Designing a minibinder against farnesyl diphosphate synthase

The starting design is an 86-residue minibinder with two helices joined by a loop, and it has no dependable modelled position on its target, (2E,6E)-farnesyl diphosphate synthase. Nothing here is measured: all structures and effects on binding are computed.

Target sequence: MYLAGIEGEKEHTNAKKILLEIGELFQTQDDYLDLFGDPSVTGKIGTDIHDSKCSWLVIQYLQRTSPEQRHILQENYGQKEAEKVARVKTLYEELNLQAMFTQYEEDCYSHLLSLIEQCSSPLPPAIFLRLAR

Starting design: DEDEEDEEEEEEEREERKRRREALLKFLERRMERFDKIEELLEKFEDGDSSGTTRIFKPIRKVIKAFKKVLGELLELLKEKLKALQ

In silico complex, binder last:
């Protein structure tokens, strides 16, 4: 019976979940900083709106808005004009996406900590016995 | 006086840049703290475990270390930019 293979597969699956969550955190942080960061610090001018990138910001906007609001976004997204890019930024600010991003990050960090603790669960009979005291 | 009005507008813009950069500093510092806590948690579990379980934490710590390096460089640059606004 190959019990060691089963445990190794579970551990690799858990490791992948942790790495994917870290990657998600970093990618959404990059999406946020593209628009709300400081180019003199980040070393780049953000282009995600101009390039029509499917960033965390635009996905949240589309999921939470009326057809009228989505039409306004469509008229301004993916275009060169600085005023249209600024309009998209204003649309995001009106929806309070900066605060939503902060909450999303809190949730991601909490989930990441939970995944790490789950990977360590095979050991905690000692921890469990202490809590039972 | 038009010269006095221009100086007030420049000071307001400077203060706004300062506020945005201070907010960004807190944002980056909070991320650094969270990665520090994750690293600390991983180290605790590695110290208490000699089995194959800790094997999966090495590559995770390596990735976290790389992210912290990037955050540290951004923090240093941001602190320099804030000092210049003093």
């Amino acid at each position: 019976m190959y019990l060691a293979g089963i445990e190794g597969e579970k551990e690799h699956t858990n490791a992948k979940k942790i790495l994917l969550e870290i990657g998600e955190l970093f990618q959404t942080q990059d999406d946020y900083l593209d628009l709300f960061g400081d180019p003199s610090v980040t070393g780049k001018i953000g282009t995600d709106i101009h390039d029509s990138k499917c960033s965390w910001l635009v996905i949240q906007y589309l999921q939470r808005t009326s057809p009228e609001q989505r039409h306004i976004l469509q008229e301004n997204y993916g275009q060169k004009e600085a005023e249209k890019v600024a309009r998209v930024k204003t649309l995001y600010e009106e929806l309070n996406l900066q605060a939503m991003f902060t909450q999303y990050e809190e949730d991601c960090y909490s989930h990441l900590l939970s995944l790490i603790e789950q990977c360590s669960s095979p050991l905690p009979p000692a921890i469990f016995l202490r809590l039972a005291r | 006086d038009e010269d006095e009005e221009d100086e007030e507008e420049e000071e307001e813009e400077r203060e706004e840049r300062k506020r945005r950069r201070e907010a960004l500093l807190k944002f980056l510092e909070r991320r650094m703290e969270r990665f520090d806590k994750i690293e600390e948690l991983l180290e605790k579990f590695e110290d208490g475990d000699s089995s194959g379980t800790t094997r999966i934490f090495k590559p995770i710590r390596k990735v976290i270390k790389a992210f912290k390096k990037v955050l540290g460089e951004l923090l240093e640059l941001l602190k320099e930019k804030l000092k210049a606004l003093q």

Mutations are always in the binder, and target residues are marked as such. Each mutant is made from, and compared with, the baseline, the best design so far.

Problem: Is F67R predicted to improve binding to the target?

Solution: Yes, an improvement, and it becomes the baseline. The binder now settles into a definite pose. R67, on helix 2, lies against target F26, hydrogen bonds to that residue's backbone and to target Q29, and forms a salt bridge with target D30. Phenylalanine cannot make these polar links, which probably fix the binder in place.

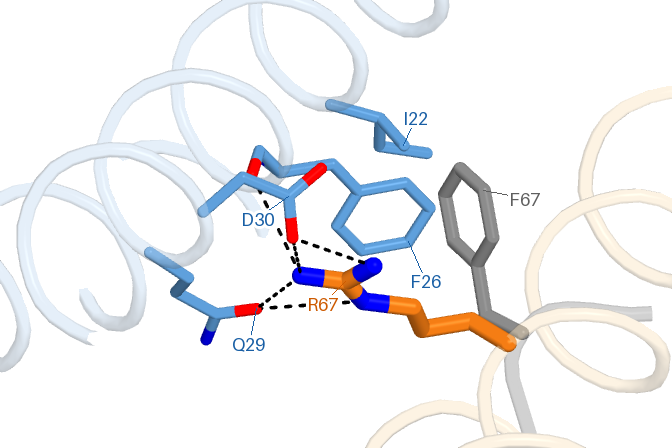
F67R beside target I22, F26, Q29 and D30, with the old side chain gray, the new one orange and target residues blue. The close-ups each come from a single predicted structure, whose polar contacts are dashed; the text follows the consensus of the predictions, so the two can differ.

Problem: Would the binder be expected to bind better or worse after R34I+F35Y+F45E?

Solution: Much worse, and the baseline stays. Before these helix 1 changes, R34 pairs with target E106 and rests on Y109, F35 touches target F26, and F45 covers target I116, E117 and S120. Afterward no reliable pose remains. Losing a salt bridge and placing an acid near target E117 are both plausible causes.

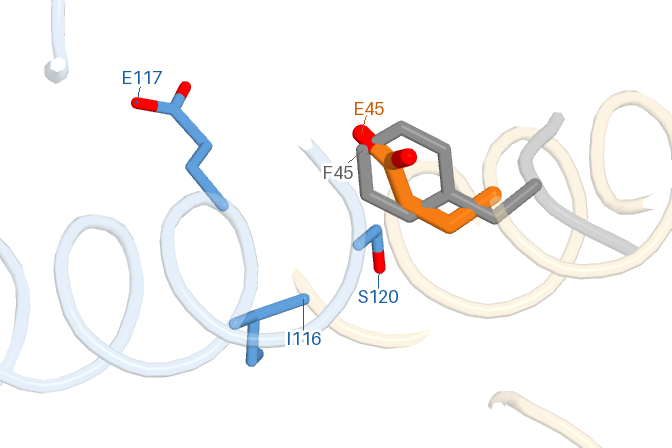
F45E with target I116, E117 and S120.

Problem: Which direction does predicted affinity move with L24V+R31M+I38T+L42M?

Solution: Sharply downward, so the mutant is dropped. In the baseline's helix 1, L24 meets target G37 and D38, R31 forms a salt bridge with target E105, I38 touches target Y109, and L42 touches target I116. The mutant cannot be placed with confidence. It removes a charge and reshapes nonpolar contacts together, so no single mutation can be blamed.

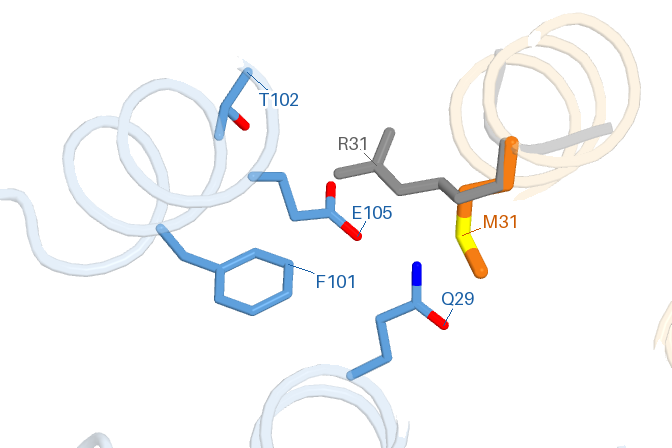
R31M near target Q29, F101, T102 and E105, with the mutant laid onto the earlier design's pose.

Problem: Is L74Y predicted to make the binder stickier?

Solution: Yes, much stickier, and it is carried forward. On helix 2, L74 reaches only target V41, whereas Y74 spans V41 and T42. The broad ring probably covers this patch more fully.

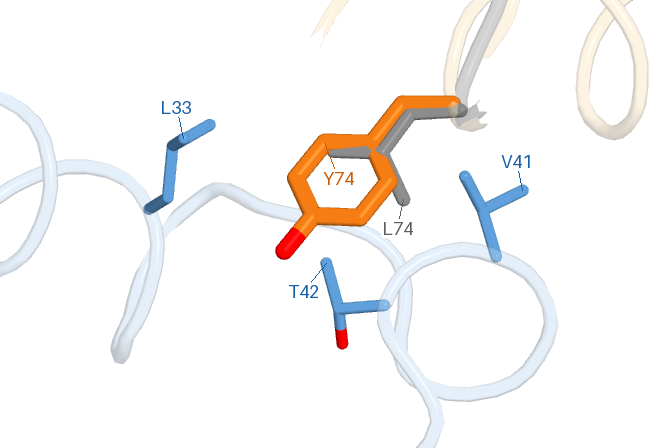
L74Y with target L33, V41 and T42.

Problem: Is D49A likely to gain or lose affinity?

Solution: Likely neither, and it is not kept. Neither aspartate nor alanine at this loop position holds a lasting target contact. Binder I56 slips off target C119 at no evident cost.

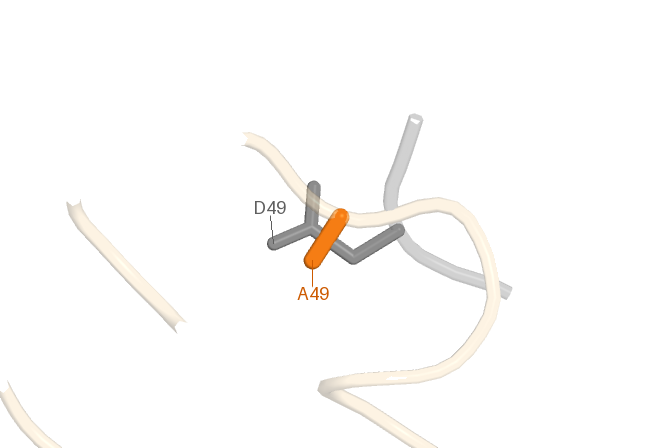
D49A, with no target residue close enough to draw.

Problem: Does F35W+F57Y+I60S improve modelled binding?

Solution: No, it is a large regression and is discarded. In the baseline, F35 on helix 1 meets target F26, while on helix 2 F57 meets target I116 and C119, and I60 meets target I18 and L19. The mutant has no trustworthy pose. Added bulk or polarity may disturb this largely nonpolar surface, but the effects cannot be separated.

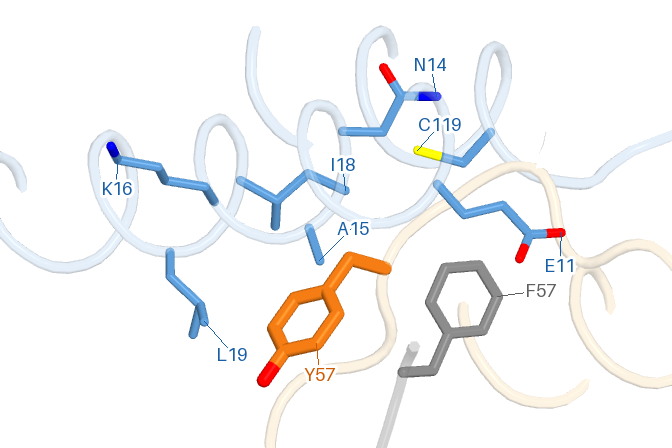
F57Y near target E11, N14, A15, K16, I18, L19 and C119, with the mutant laid onto the earlier design's pose.

Problem: Should predicted binding be better or worse after G52R?

Solution: Neither, it should be similar, so the baseline stands. The loop glycine has no stable target contact, while R52 forms a salt bridge with target E11. Binder K37 and L41 pick up target Y109 and L113 respectively, and I56 leaves target A15. A salt bridge from a flexible loop may be too exposed to add much.

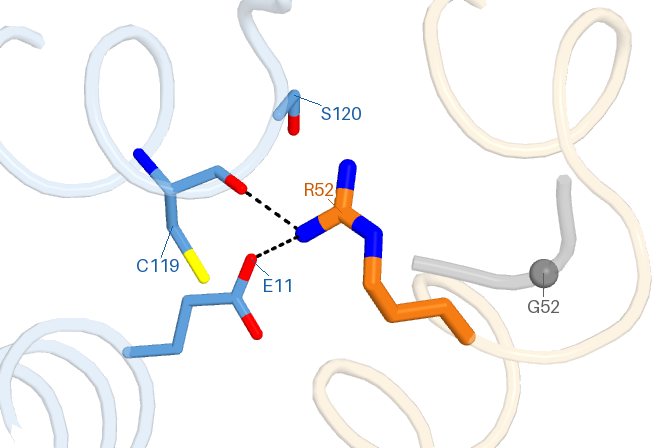
G52R with target E11, C119 and S120.

Problem: Which way does computed affinity move with R67Y?

Solution: Steeply downward, and R67 is retained. Tyrosine still touches target F26 and hydrogen bonds to Q29, but loses the D30 salt bridge and the bond to the F26 backbone. New contacts from binder L28 to target L33 and binder F35 to target L25 do not compensate. Arginine's charge and hydrogen bonding appear to matter more than packing here.

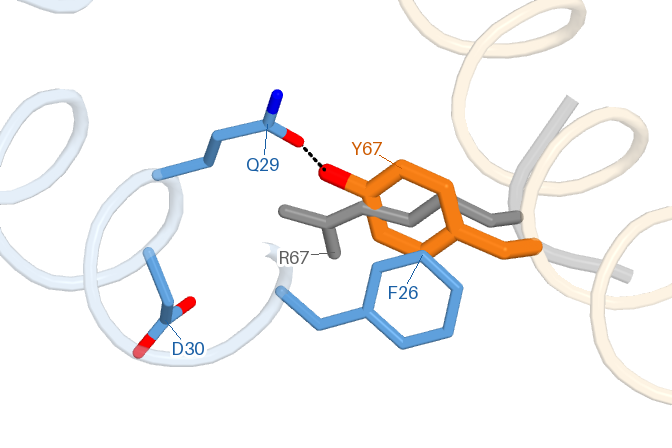
R67Y with target F26, Q29 and D30.

Problem: Is T53V+R67H+Y74F likely to make the binder stickier?

Solution: No, likely less sticky, so it is set aside. Loop position 53 shifts from grazing target E11 to grazing target C119 and S120, and F74 keeps tyrosine's contacts with target V41 and T42. H67 retains target F26 and Q29 but loses the same links as Y67. That makes it the leading suspect, though it is not isolated. Binder F27 and R31 also gain contacts around target Q29.

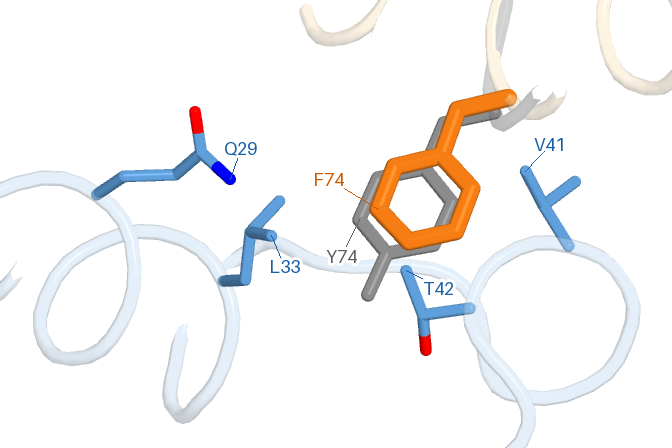
Y74F with target Q29, L33, V41 and T42.

Problem: Is V63L expected to gain or lose affinity?

Solution: Neither; affinity probably holds, and the baseline is unchanged. V63, on helix 2, sits against target I22, whereas L63 only brushes target L19 and F26, and binder I60 loses target L19. The longer side chain seems to rearrange the packing without improving it.

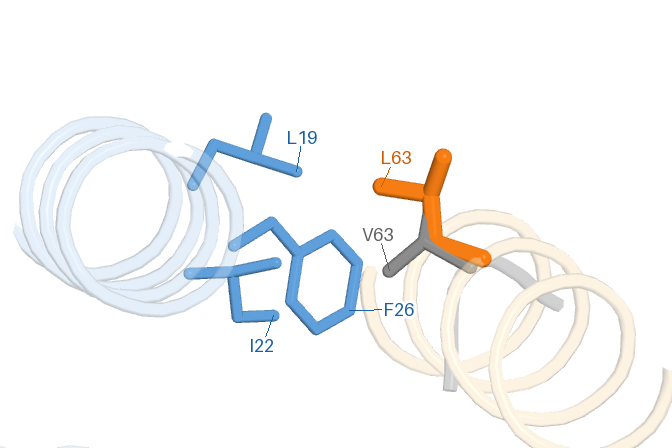
V63L with target L19, I22 and F26.

Problem: Is F45S+Y74S+L78F a predicted improvement?

Solution: No, a large regression, and it is dropped. S45 trades packing across target I116, E117 and S120 for a hydrogen bond to S120. S74 keeps target V41 but loses T42, and position 78 touches target V41 either way. Binder R21 also loses its bond to target S40. Replacing rings with serines probably sacrifices more than gains elsewhere, such as a salt bridge from binder R55 to target E11, can repay.

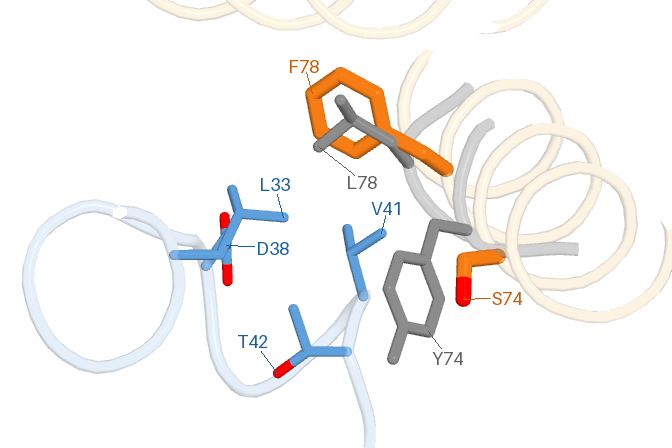
Y74S and L78F with target L33, D38, V41 and T42.

Problem: Would modelled binding be better or worse after I56V?

Solution: Neither, it stays similar, and I56 remains. The shorter valine on helix 2 keeps target E11 and A15 but no longer reaches C119. Binder I60 gains target A15 while F57 loses target I116, so the changes may roughly cancel.

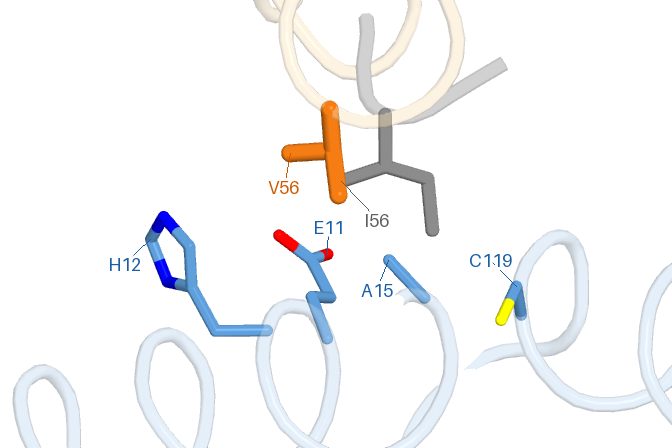
I56V with target E11, H12, A15 and C119.

Problem: In which direction does K81E move predicted affinity?

Solution: Downward, so lysine stays. K81, near the end of helix 2, lies against target S40, which E81 scarcely reaches. Besides the lost packing, a negative charge may be unwelcome near target D38, though no contact shows this directly.

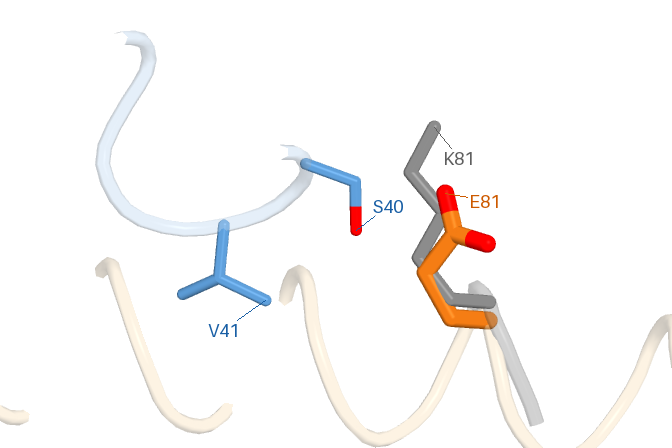
K81E with target S40 and V41.

Problem: Is F45L+I60S+V63L+L71Y expected to make the binder stickier?

Solution: Yes, likely stickier, and it becomes the baseline. L45 keeps target I116 and S120 and exchanges E117 for C119. S60 only skims the target I18 and L19 surface that isoleucine covered, while L63 adds target F26 to I22. On helix 2, L71 has no persistent target contact, but Y71 hydrogen bonds to target Q29 and rests on L33. Binder R34 also gains a salt bridge with target E105, and F57 moves from target I116 to A15 and I18.

Y71 is an appealing explanation, but it is not isolated. V63L was neutral alone and I60S was part of a much poorer mutant, so context may matter.

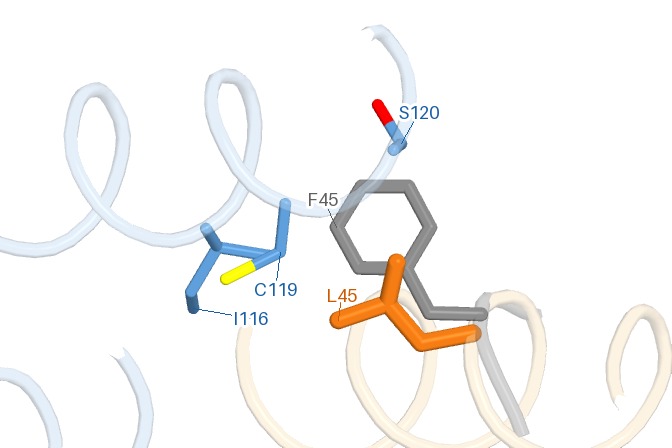
F45L near target I116, C119 and S120, with the old binder laid onto the new pose.

Problem: Is K37H+S50G+P59R likely to gain or lose affinity?

Solution: Likely neither, and it is not adopted. On helix 1, K37 grazes target Y109, whereas H37 hydrogen bonds to it and touches target L113. Loop position 50 stays clear of the target, and R59 meets target L19 as proline did. Binder T53 gains target E11, H12 and A15, but losses, including the salt bridge from binder R34 to target E105, may offset the gains.

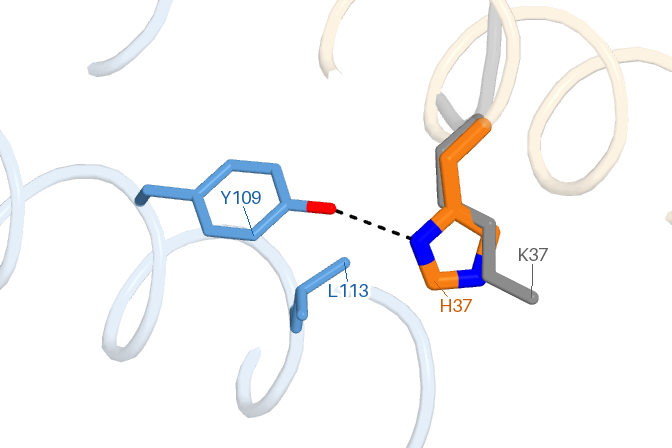
K37H with target Y109 and L113.

Problem: Does R21F+F27M+L45I improve predicted binding?

Solution: Yes, an improvement, and these helix 1 mutations are kept. F21 merely rests on target D38, giving up arginine's salt bridge there and its contacts with target S40 and V41. M27 keeps target Y32 and L33 but loses F101, and I45 keeps target C119 and S120 but loses I116. Elsewhere, binder R31, L77 and K81 gain target Q29, V41 and S40 respectively, while L24 loses its contacts and R34 loses target E105. With so much lost, the contacts do not clearly explain the gain.

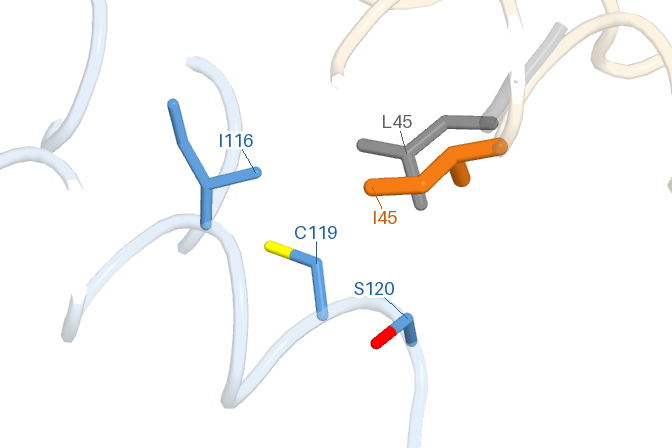
L45I with target I116, C119 and S120.

This mutant is the best design overall, with a confidently modelled interface and far better predicted binding than the start. It carries R21F+F27M+F45I+I60S+V63L+F67R+L71Y+L74Y.

Final design: DEDEEDEEEEEEEREERKRRFEALLKMLERRMERFDKIEELLEKIEDGDSSGTTRIFKPSRKLIKARKKVYGEYLELLKEKLKALQ

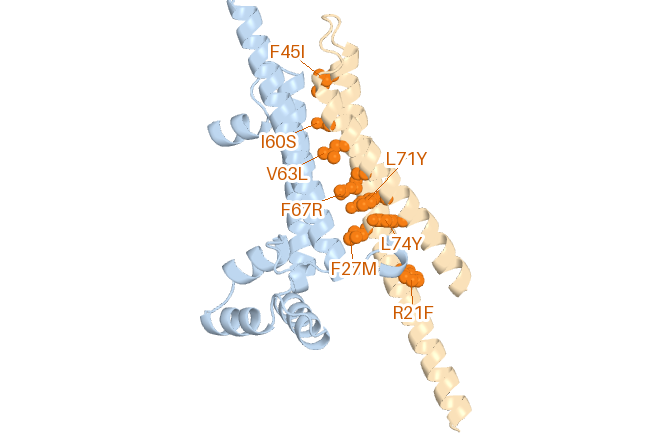
The whole final complex, with the target pale blue, the binder pale orange and side chains that differ from the start as orange spheres.

The predictions most clearly favor arginine at binder position 67, against target F26 and D30, and tyrosine at 74, over target V41 and T42. Around these, they favor nonpolar packing: binder F35, L63 and I64 on the target I22 and F26 patch, F57 on target A15, I18 and C119, M27 and Y71 on target L33, and I38, L41, L42 and I45 along the target helix from Y109 to S120. Binder R30, R31 and R34 supply positive charge for target E105 and E106, and K81 suits target S40, though most of these supporting positions are never changed alone.

The predictions argue against ring side chains at binder 67 and glutamate at 81 and, less certainly, against polar residues at 45, serine at 74 or stripping arginines from 31 and 34. Extra contacts from the binder's loop bring no computed benefit.